Side-chain swaps in a minibinder against a Scopulibacillus iron-sulfur cluster biosynthesis protein

The target was an iron-sulfur cluster biosynthesis family protein from Scopulibacillus, or possibly one domain of it. Its site centred on a short helix with aromatic and aliphatic side chains, bordered by loops carrying acids and amides.

Target sequence: MDIKFTNKAKEIIKGKLKENTASGFLKLIYDTVGCGCVNDGVIHLAYVSEIEPDDIRVDTNEWPVYIQAQFEIYYNEEMTIDYLDKYQCFQLKSPNQIMNPRMKWVKS

Starting 82-residue minibinder: SKLQKRLDAIKKPYLHVAQSYFGAKNGGGKKAKIDFAELMKLDDDDDDDDDDEKLSPEAKDLKKKYKKGKKYYKDLKKALAS

The predicted pose of the binder on its target:
């Protein structure tokens, strides 16, 4: 499994990490609560203080990204994390699909 | 229980992928309007593997995710029932 950040995504995340002095981890989190909104994606990009023991660590072209082991089956072998200035949100893409066109940044 | 929590957590992602797959399979840019109850009925009848050669790359990708999610959901249900 390969995850890559675009240059724009790296720039934005570096800015967010400067504002957050606490140590943490980047994690892709599936929203499993409620029915979800039609226009909201189900996957969030989160900066968390703790990871679960069974979280899967994915090496990237910048920071490690963790994923929930239970949802590994829904990720692709190749994925890109981008940031779209027009919508001020992230985007999760695969070669054949935009997996989340408006991916939220969540700080915990 | 842990198994019940895992089953509940997978329902939304499984339904979301199924809706996307059936929408893409039928050539529309729109997700199929099925709920979880309808999805469970399709699982019993969905043993027919359509010709993959006619699927778009997006639909092929979604088919793989749908089948993996289907197996995982069924395995959790079996474990919970035993």
């Amino acid at each position: 499994m390969d995850i890559k950040f675009t240059n724009k995504a790296k720039e934005i995340i570096k800015g967010k990490l400067k504002e957050n002095t606490a140590s943490g981890f980047l994690k892709l989190i599936y929203d499993t609560v409620g029915c979800g909104c039609v226009n909201d994606g189900v996957i969030h990009l989160a900066y968390v203080s703790e990871i679960e023991p069974d979280d899967i660590r994915v090496d990237t072209n910048e920071w490690p990204v963790y994923i929930q082991a239970q949802f590994e089956i829904y990720y692709n072998e190749e994925m890109t994390i981008d940031y779209l200035d027009k919508y001020q949100c992230f985007q999760l893409k695969s070669p054949n699909q935009i997996m989340n066109p408006r991916m939220k940044w969540v700080k915990s | 229980s842990k198994l019940q929590k895992r089953l509940d957590a997978i329902k939304k992602p499984y339904l979301h992928v199924a809706q996307s797959y059936f929408g893409a399979k039928n050539g529309g840019g729109k997700k199929a309007k099925i709920d979880f109850a309808e999805l469970m009925k399709l699982d019993d009848d969905d043993d027919d593997d359509d010709d993959d050669e006619k699927l778009s790359p997006e639909a092929k990708d979604l088919k793989k995710k749908y089948k993996k999610g289907k197996k995982y959901y069924k395995d959790l249900k079996k474990a919970l029932a035993s």

All structures, and all verdicts on binding, were computed rather than measured. Each step applied one or more swaps to the running best and was compared with it.

1. The first swap was K to R at position 2, where the binder's lysine had no steady target contact. Predicted binding was essentially unchanged. The arginine found no partner either, which probably explains the indifference, and the starting design stayed.

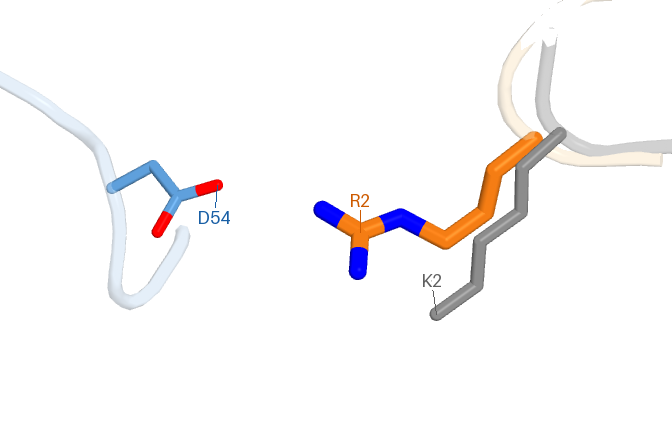
K to R at position 2 near target D54, with the old side chain gray, the new one orange and target residues blue. Each close-up shows one of several predicted models, with close polar atoms joined by dashes; the text follows the consensus of the predictions, so the two can differ.

2. This step combined A to L at position 9, I to A at 10, K to L at 12 and D to E at 61. Binder A9 and K12 had rested on target T32, I10 on target F71 and Y74, and D61 had hydrogen-bonded to target N76. Predicted affinity decreased sharply, and the variant could not be placed reliably. Shrinking one packing residue while enlarging its neighbour may have spoiled the fit of helix 1.

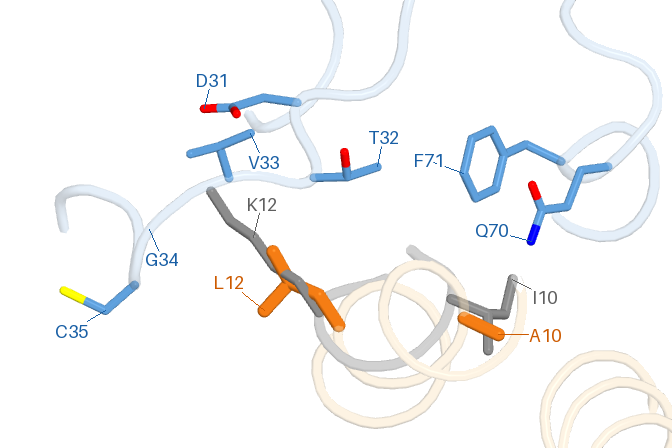
K to L at 12 and I to A at 10, overlaid on the earlier pose near target T32, Q70 and F71.

3. Y to K at position 72 replaced a helix 3 tyrosine that lay against target I73. Predicted binding improved, and this became the running best. The lysine kept that packing and added a salt bridge to target E72, so a charge on a long hydrocarbon stem plausibly suited both neighbours. The binder also shifted: its A9 met target Q70 and its P13 and V17 met I73, while its I10 left F71 and Y74 and its P13 left Y30.

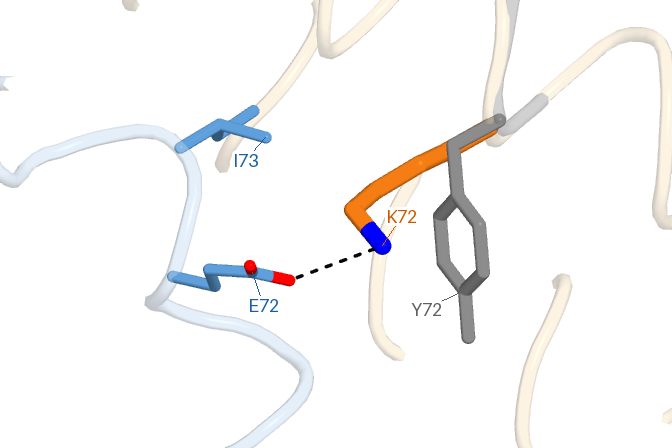
Y to K at 72 beside target E72 and I73, with the old binder overlaid on the new pose.

4. Next came K to Q at position 12, P to V at 13 and K to E at 68. Binder K12 had grazed target Y74, P13 had nestled against target F71, I73 and Y74, and K68 had formed salt bridges with target E72 and E77. Predicted binding was greatly reduced, with no dependable pose. An acid facing two acids was a likely cause, though losing the proline's fit could also have mattered.

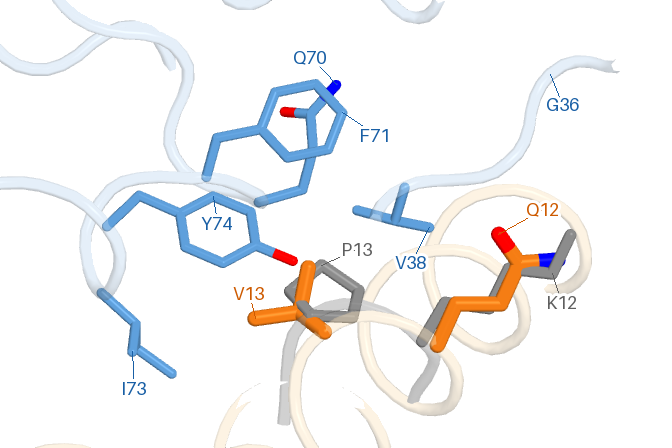
P to V at 13 and K to Q at 12, with target V38, F71, I73 and Y74.

5. The swaps were A to Y at position 9, H to Y at 16 and K to M at 65. Binder A9 had sat against target Q70, and H16 had brushed target N39 and Y74. Binder K65 had hydrogen-bonded to target N76 and the Y74 backbone. Predicted affinity decreased steeply, and no clear binding mode emerged. Methionine cannot donate lysine's side-chain hydrogen bonds, and the tyrosines may have crowded the interface.

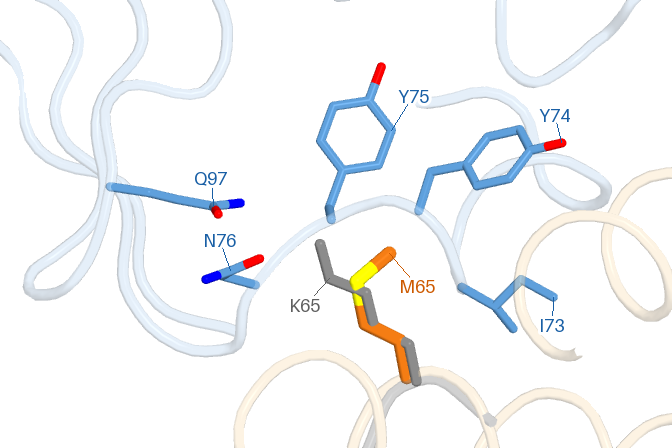
K to M at 65, overlaid on the earlier pose near target Y74, N76 and Q97.

6. K to E at position 31 came with D to L at 61 and G to N at 69. The binder's loop residue K31 had just reached target N39, and its G69 target I73, whereas its D61 had hydrogen-bonded to target N76 and N96. Predicted binding was much reduced, leaving the placement uncertain. Leucine presumably left those amides without a partner, although no swap was isolated.

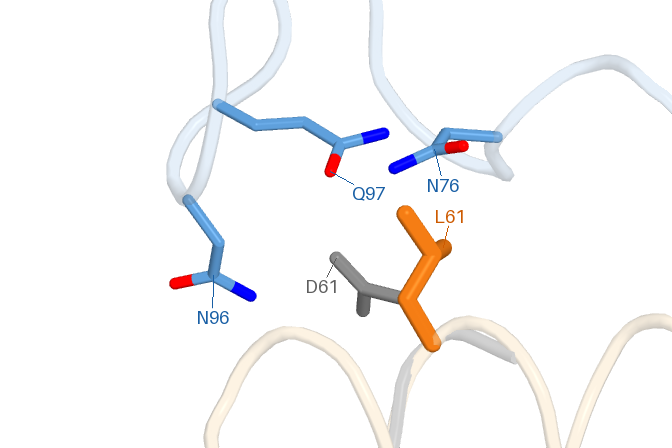
D to L at 61, overlaid on the earlier pose near target N76, N96 and Q97.

7. This step made K to R at position 2, K to P at 12, H to D at 16 and D to N at 61. Binder K2 had been free, K12 and H16 had skimmed target Y74, and D61 had bonded to target N76 and N96. A large decrease in predicted affinity followed, without a trustworthy pose. A second proline beside binder P13 may have distorted helix 1, and a neutral amide at 61 may have accepted hydrogen bonds less well.

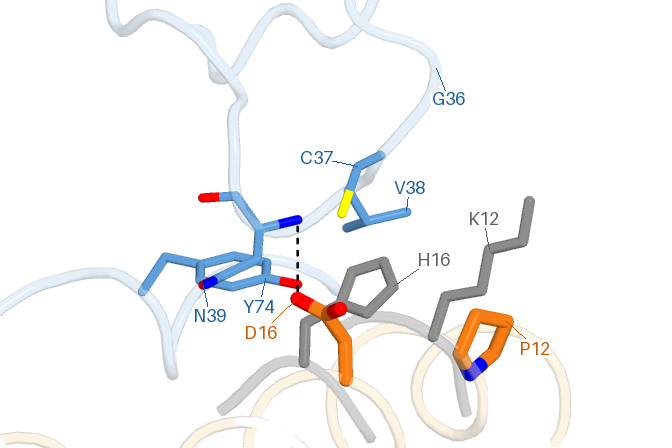
H to D at 16 and K to P at 12, with target V38, N39 and Y74.

8. E to H at position 58 changed a helix 3 residue in faint contact with target N96 and Q97. Predicted binding stayed about level, and the swap was not kept. Histidine gained a hydrogen bond to target Q97, but at the interface rim such a bond may merely have replaced one to water.

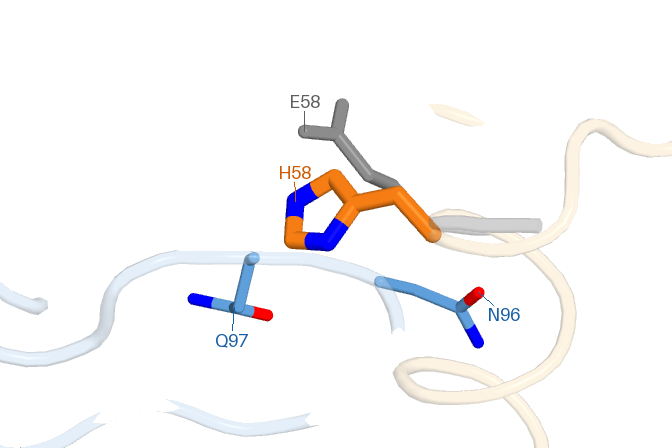
E to H at 58 beside target N96 and Q97.

9. Y to K at position 14 was joined by D to Q at 61 and K to M at 65. Binder Y14 had only grazed target I73, while D61 and K65 had both hydrogen-bonded to target N76. Predicted binding was severely reduced, and the model settled on no convincing arrangement. Disturbing both partners of that asparagine seemed the likeliest reason.

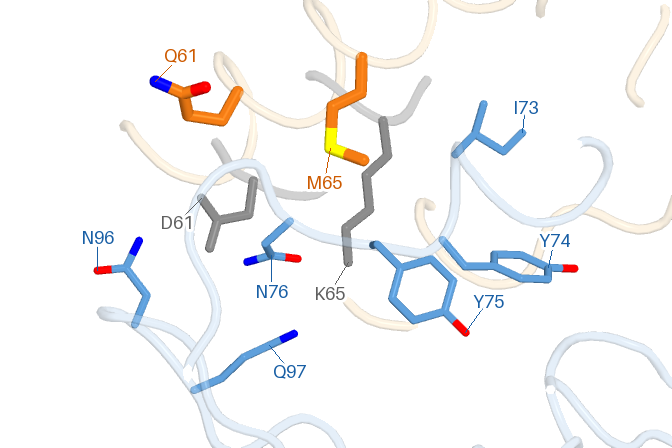
K to M at 65 and D to Q at 61, overlaid on the earlier pose near target Y74, N76 and N96.

10. K to R at position 68 was tried alone. The lysine had lain along target E72 and I73, pairing its charge with E72 and E77. Predicted affinity decreased. Arginine still touched target I73, but traded the salt bridges for hydrogen bonds to the backbone of I73 and Y75. Positive charge alone was apparently insufficient, and lysine's reach and compact tip probably fitted the acids better.

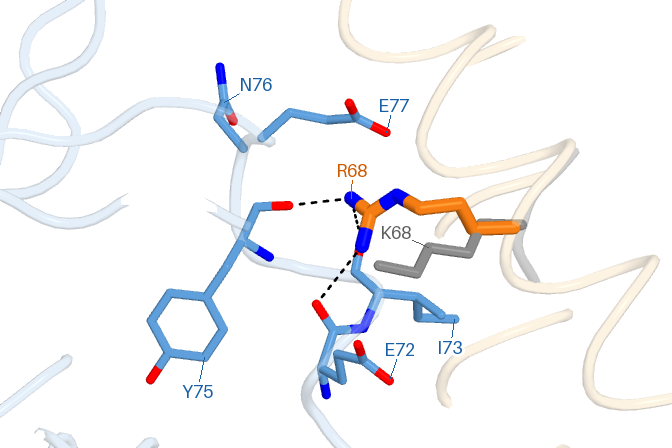
K to R at 68, with target E72, I73, Y75 and E77.

11. Here the swaps were K to P at position 12, H to D at 16 and M to E at 40. Binder K12 and H16 had lightly touched target Y74, H16 also reaching N39, and M40 in helix 2 had no steady contact. Predicted binding was strongly reduced. In a shifted pose, binder D16 met target V38 and hydrogen-bonded to N39, while P12 and E40 engaged nothing. Binder P13 lost target F71, V17 lost target I73, and R6 switched from target D54 to E72. The proline may have bent helix 1 out of register.

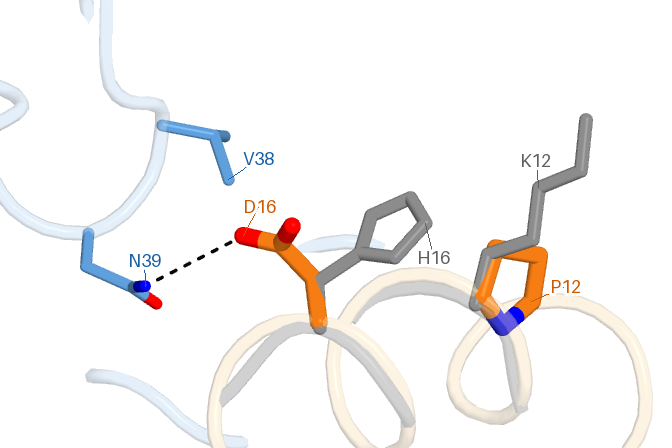
H to D at 16 and K to P at 12 near target V38 and N39, with the old binder overlaid on the new pose.

12. This step brought P to F at position 13, H to L at 16, E to S at 58 and G to Y at 69. Binder P13 had fitted against target F71, I73 and Y74, while the others made only glancing contacts. Predicted affinity decreased greatly, and no reliable complex was obtained. Large rings replacing two small residues may have held the helices off the target.

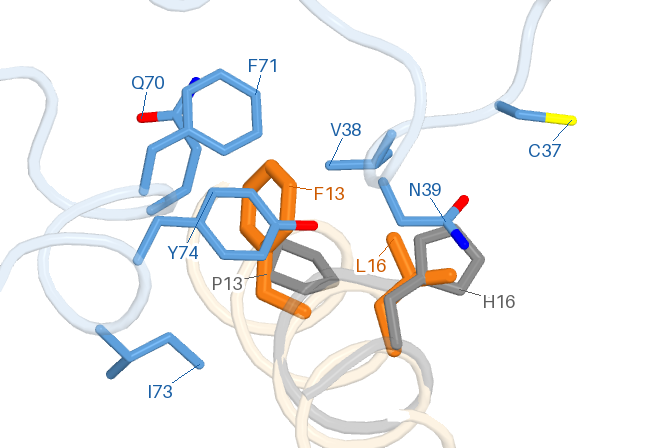
P to F at 13 and H to L at 16, overlaid on the earlier pose near target N39, F71, I73 and Y74.

13. D to N at position 8 altered a helix 1 residue with no lasting target contact. Predicted binding was effectively unchanged, so the running best stood. Asparagine made no contact either, suggesting that this charge mattered little.

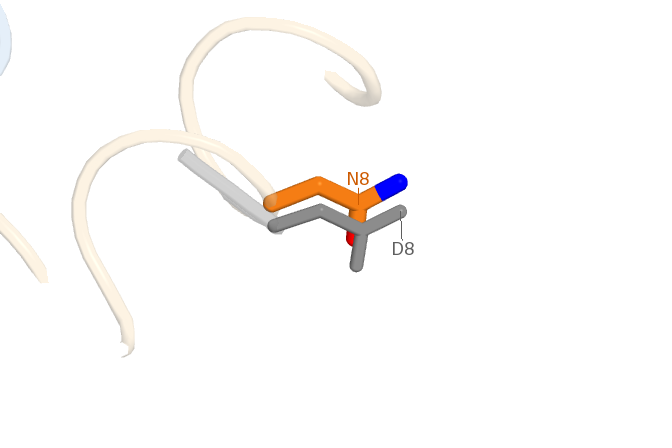
D to N at 8, with no target residue close enough to draw.

14. M to E at position 40, D to A at 43 and E to I at 58 came together. The first two sat in helix 2 without steady target contact, and binder E58 had brushed target N96 and Q97. Predicted binding improved, and all three were carried forward. Isoleucine touched the same pair just as lightly and the others stayed unengaged, so their contacts did not explain the gain.

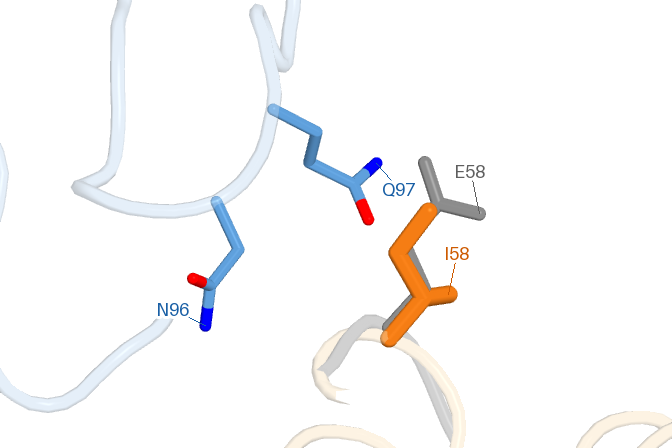
E to I at 58 beside target N96 and Q97.

15. Helix 1 received K to R at position 2, R to M at 6, K to A at 12 and H to D at 16. In the model of the updated running best, binder K2 had been free, while R6 and K12 had formed salt bridges with target D54 and D40, respectively. Binder H16 had leaned on target D40 and hydrogen-bonded to Y74. Predicted affinity increased, giving a new running best. Binder R2 grazed target P53 and D54, M6 lay across target D54, A69 and Q70, and A12 and P13 met target V38. Binder D16 packed against target N39 and Y74, keeping the hydrogen bond, and K72 exchanged target I73 for a hydrogen bond to the A69 backbone. Closer packing may have outweighed the lost salt bridges, though no single swap could be credited. With binder D16 and E40 now accommodated, proline became the main suspect in step 11.

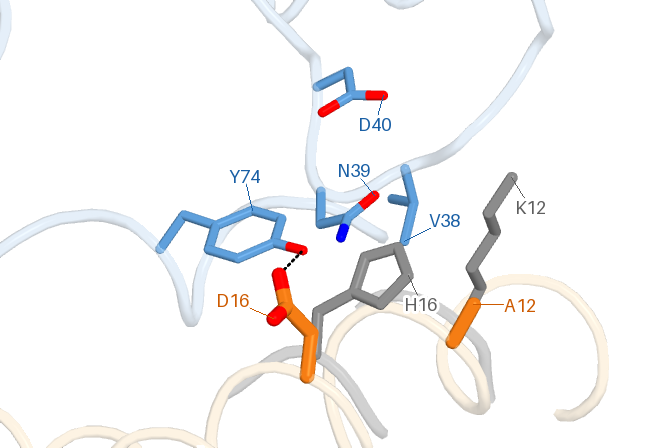
H to D at 16 and K to A at 12, with target V38, N39, D40 and Y74.

16. K to I at position 68 replaced the lysine that packed against target E72 and I73 and bridged E72 and E77. Predicted binding was drastically reduced, and the pose became uncertain. Short, branched and uncharged, isoleucine presumably offered the acids nothing, consistent with the milder loss for arginine, which kept the charge.

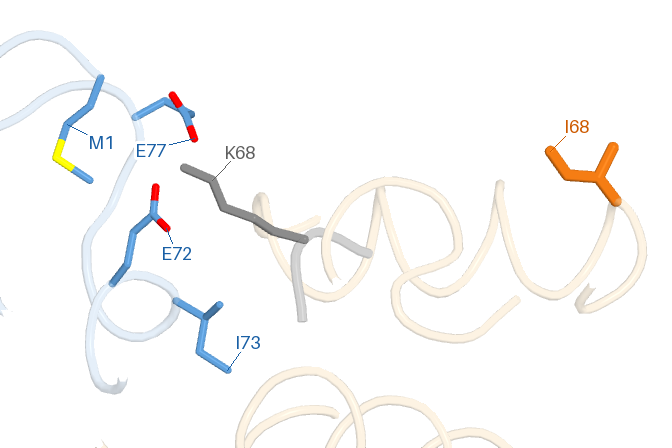
K to I at 68, overlaid on the earlier pose near target E72, I73 and E77.

The overall best came from step 15 and included the swaps of steps 3 and 14. Its predicted binding was greatly improved over the start, with a confidently modelled interface.

Final sequence: SRLQKMLDAIKAPYLDVAQSYFGAKNGGGKKAKIDFAELEKLADDDDDDDDDEKLSPIAKDLKKKYKKGKKKYKDLKKALAS

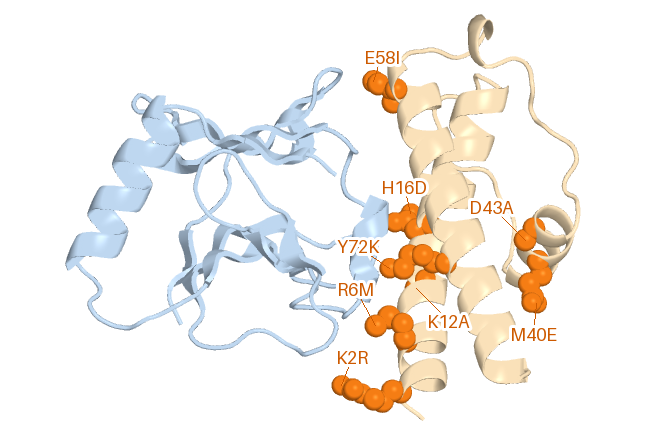
The final complex, with the target pale blue, the binder pale orange and side chains that differ from the start as orange spheres.

The predictions favored compact, mostly nonpolar side chains on binder helix 1. Its P13 and V17 covered the target's F71, I73 and Y74 patch, its M6, A9 and I10 gathered around target Q70, and its A12 met target V38. Binder D16 supplied a polar partner for target Y74.

On helix 3 they favored specific polar groups: aspartate at 61 for target N76 and N96, lysine at 65 for target N76 and the Y74 backbone, and lysines at 68 and 72 for the acidic edge at target E72 and E77. Single swaps supported those last two choices, while positions 2, 8 and 58 tolerated change. The clearest thing to avoid was replacing binder K68, even with arginine. On the weaker evidence of combined swaps, the predictions also disfavored altering D61 or K65, proline at 12, and bulky residues at 9, 13 or 69.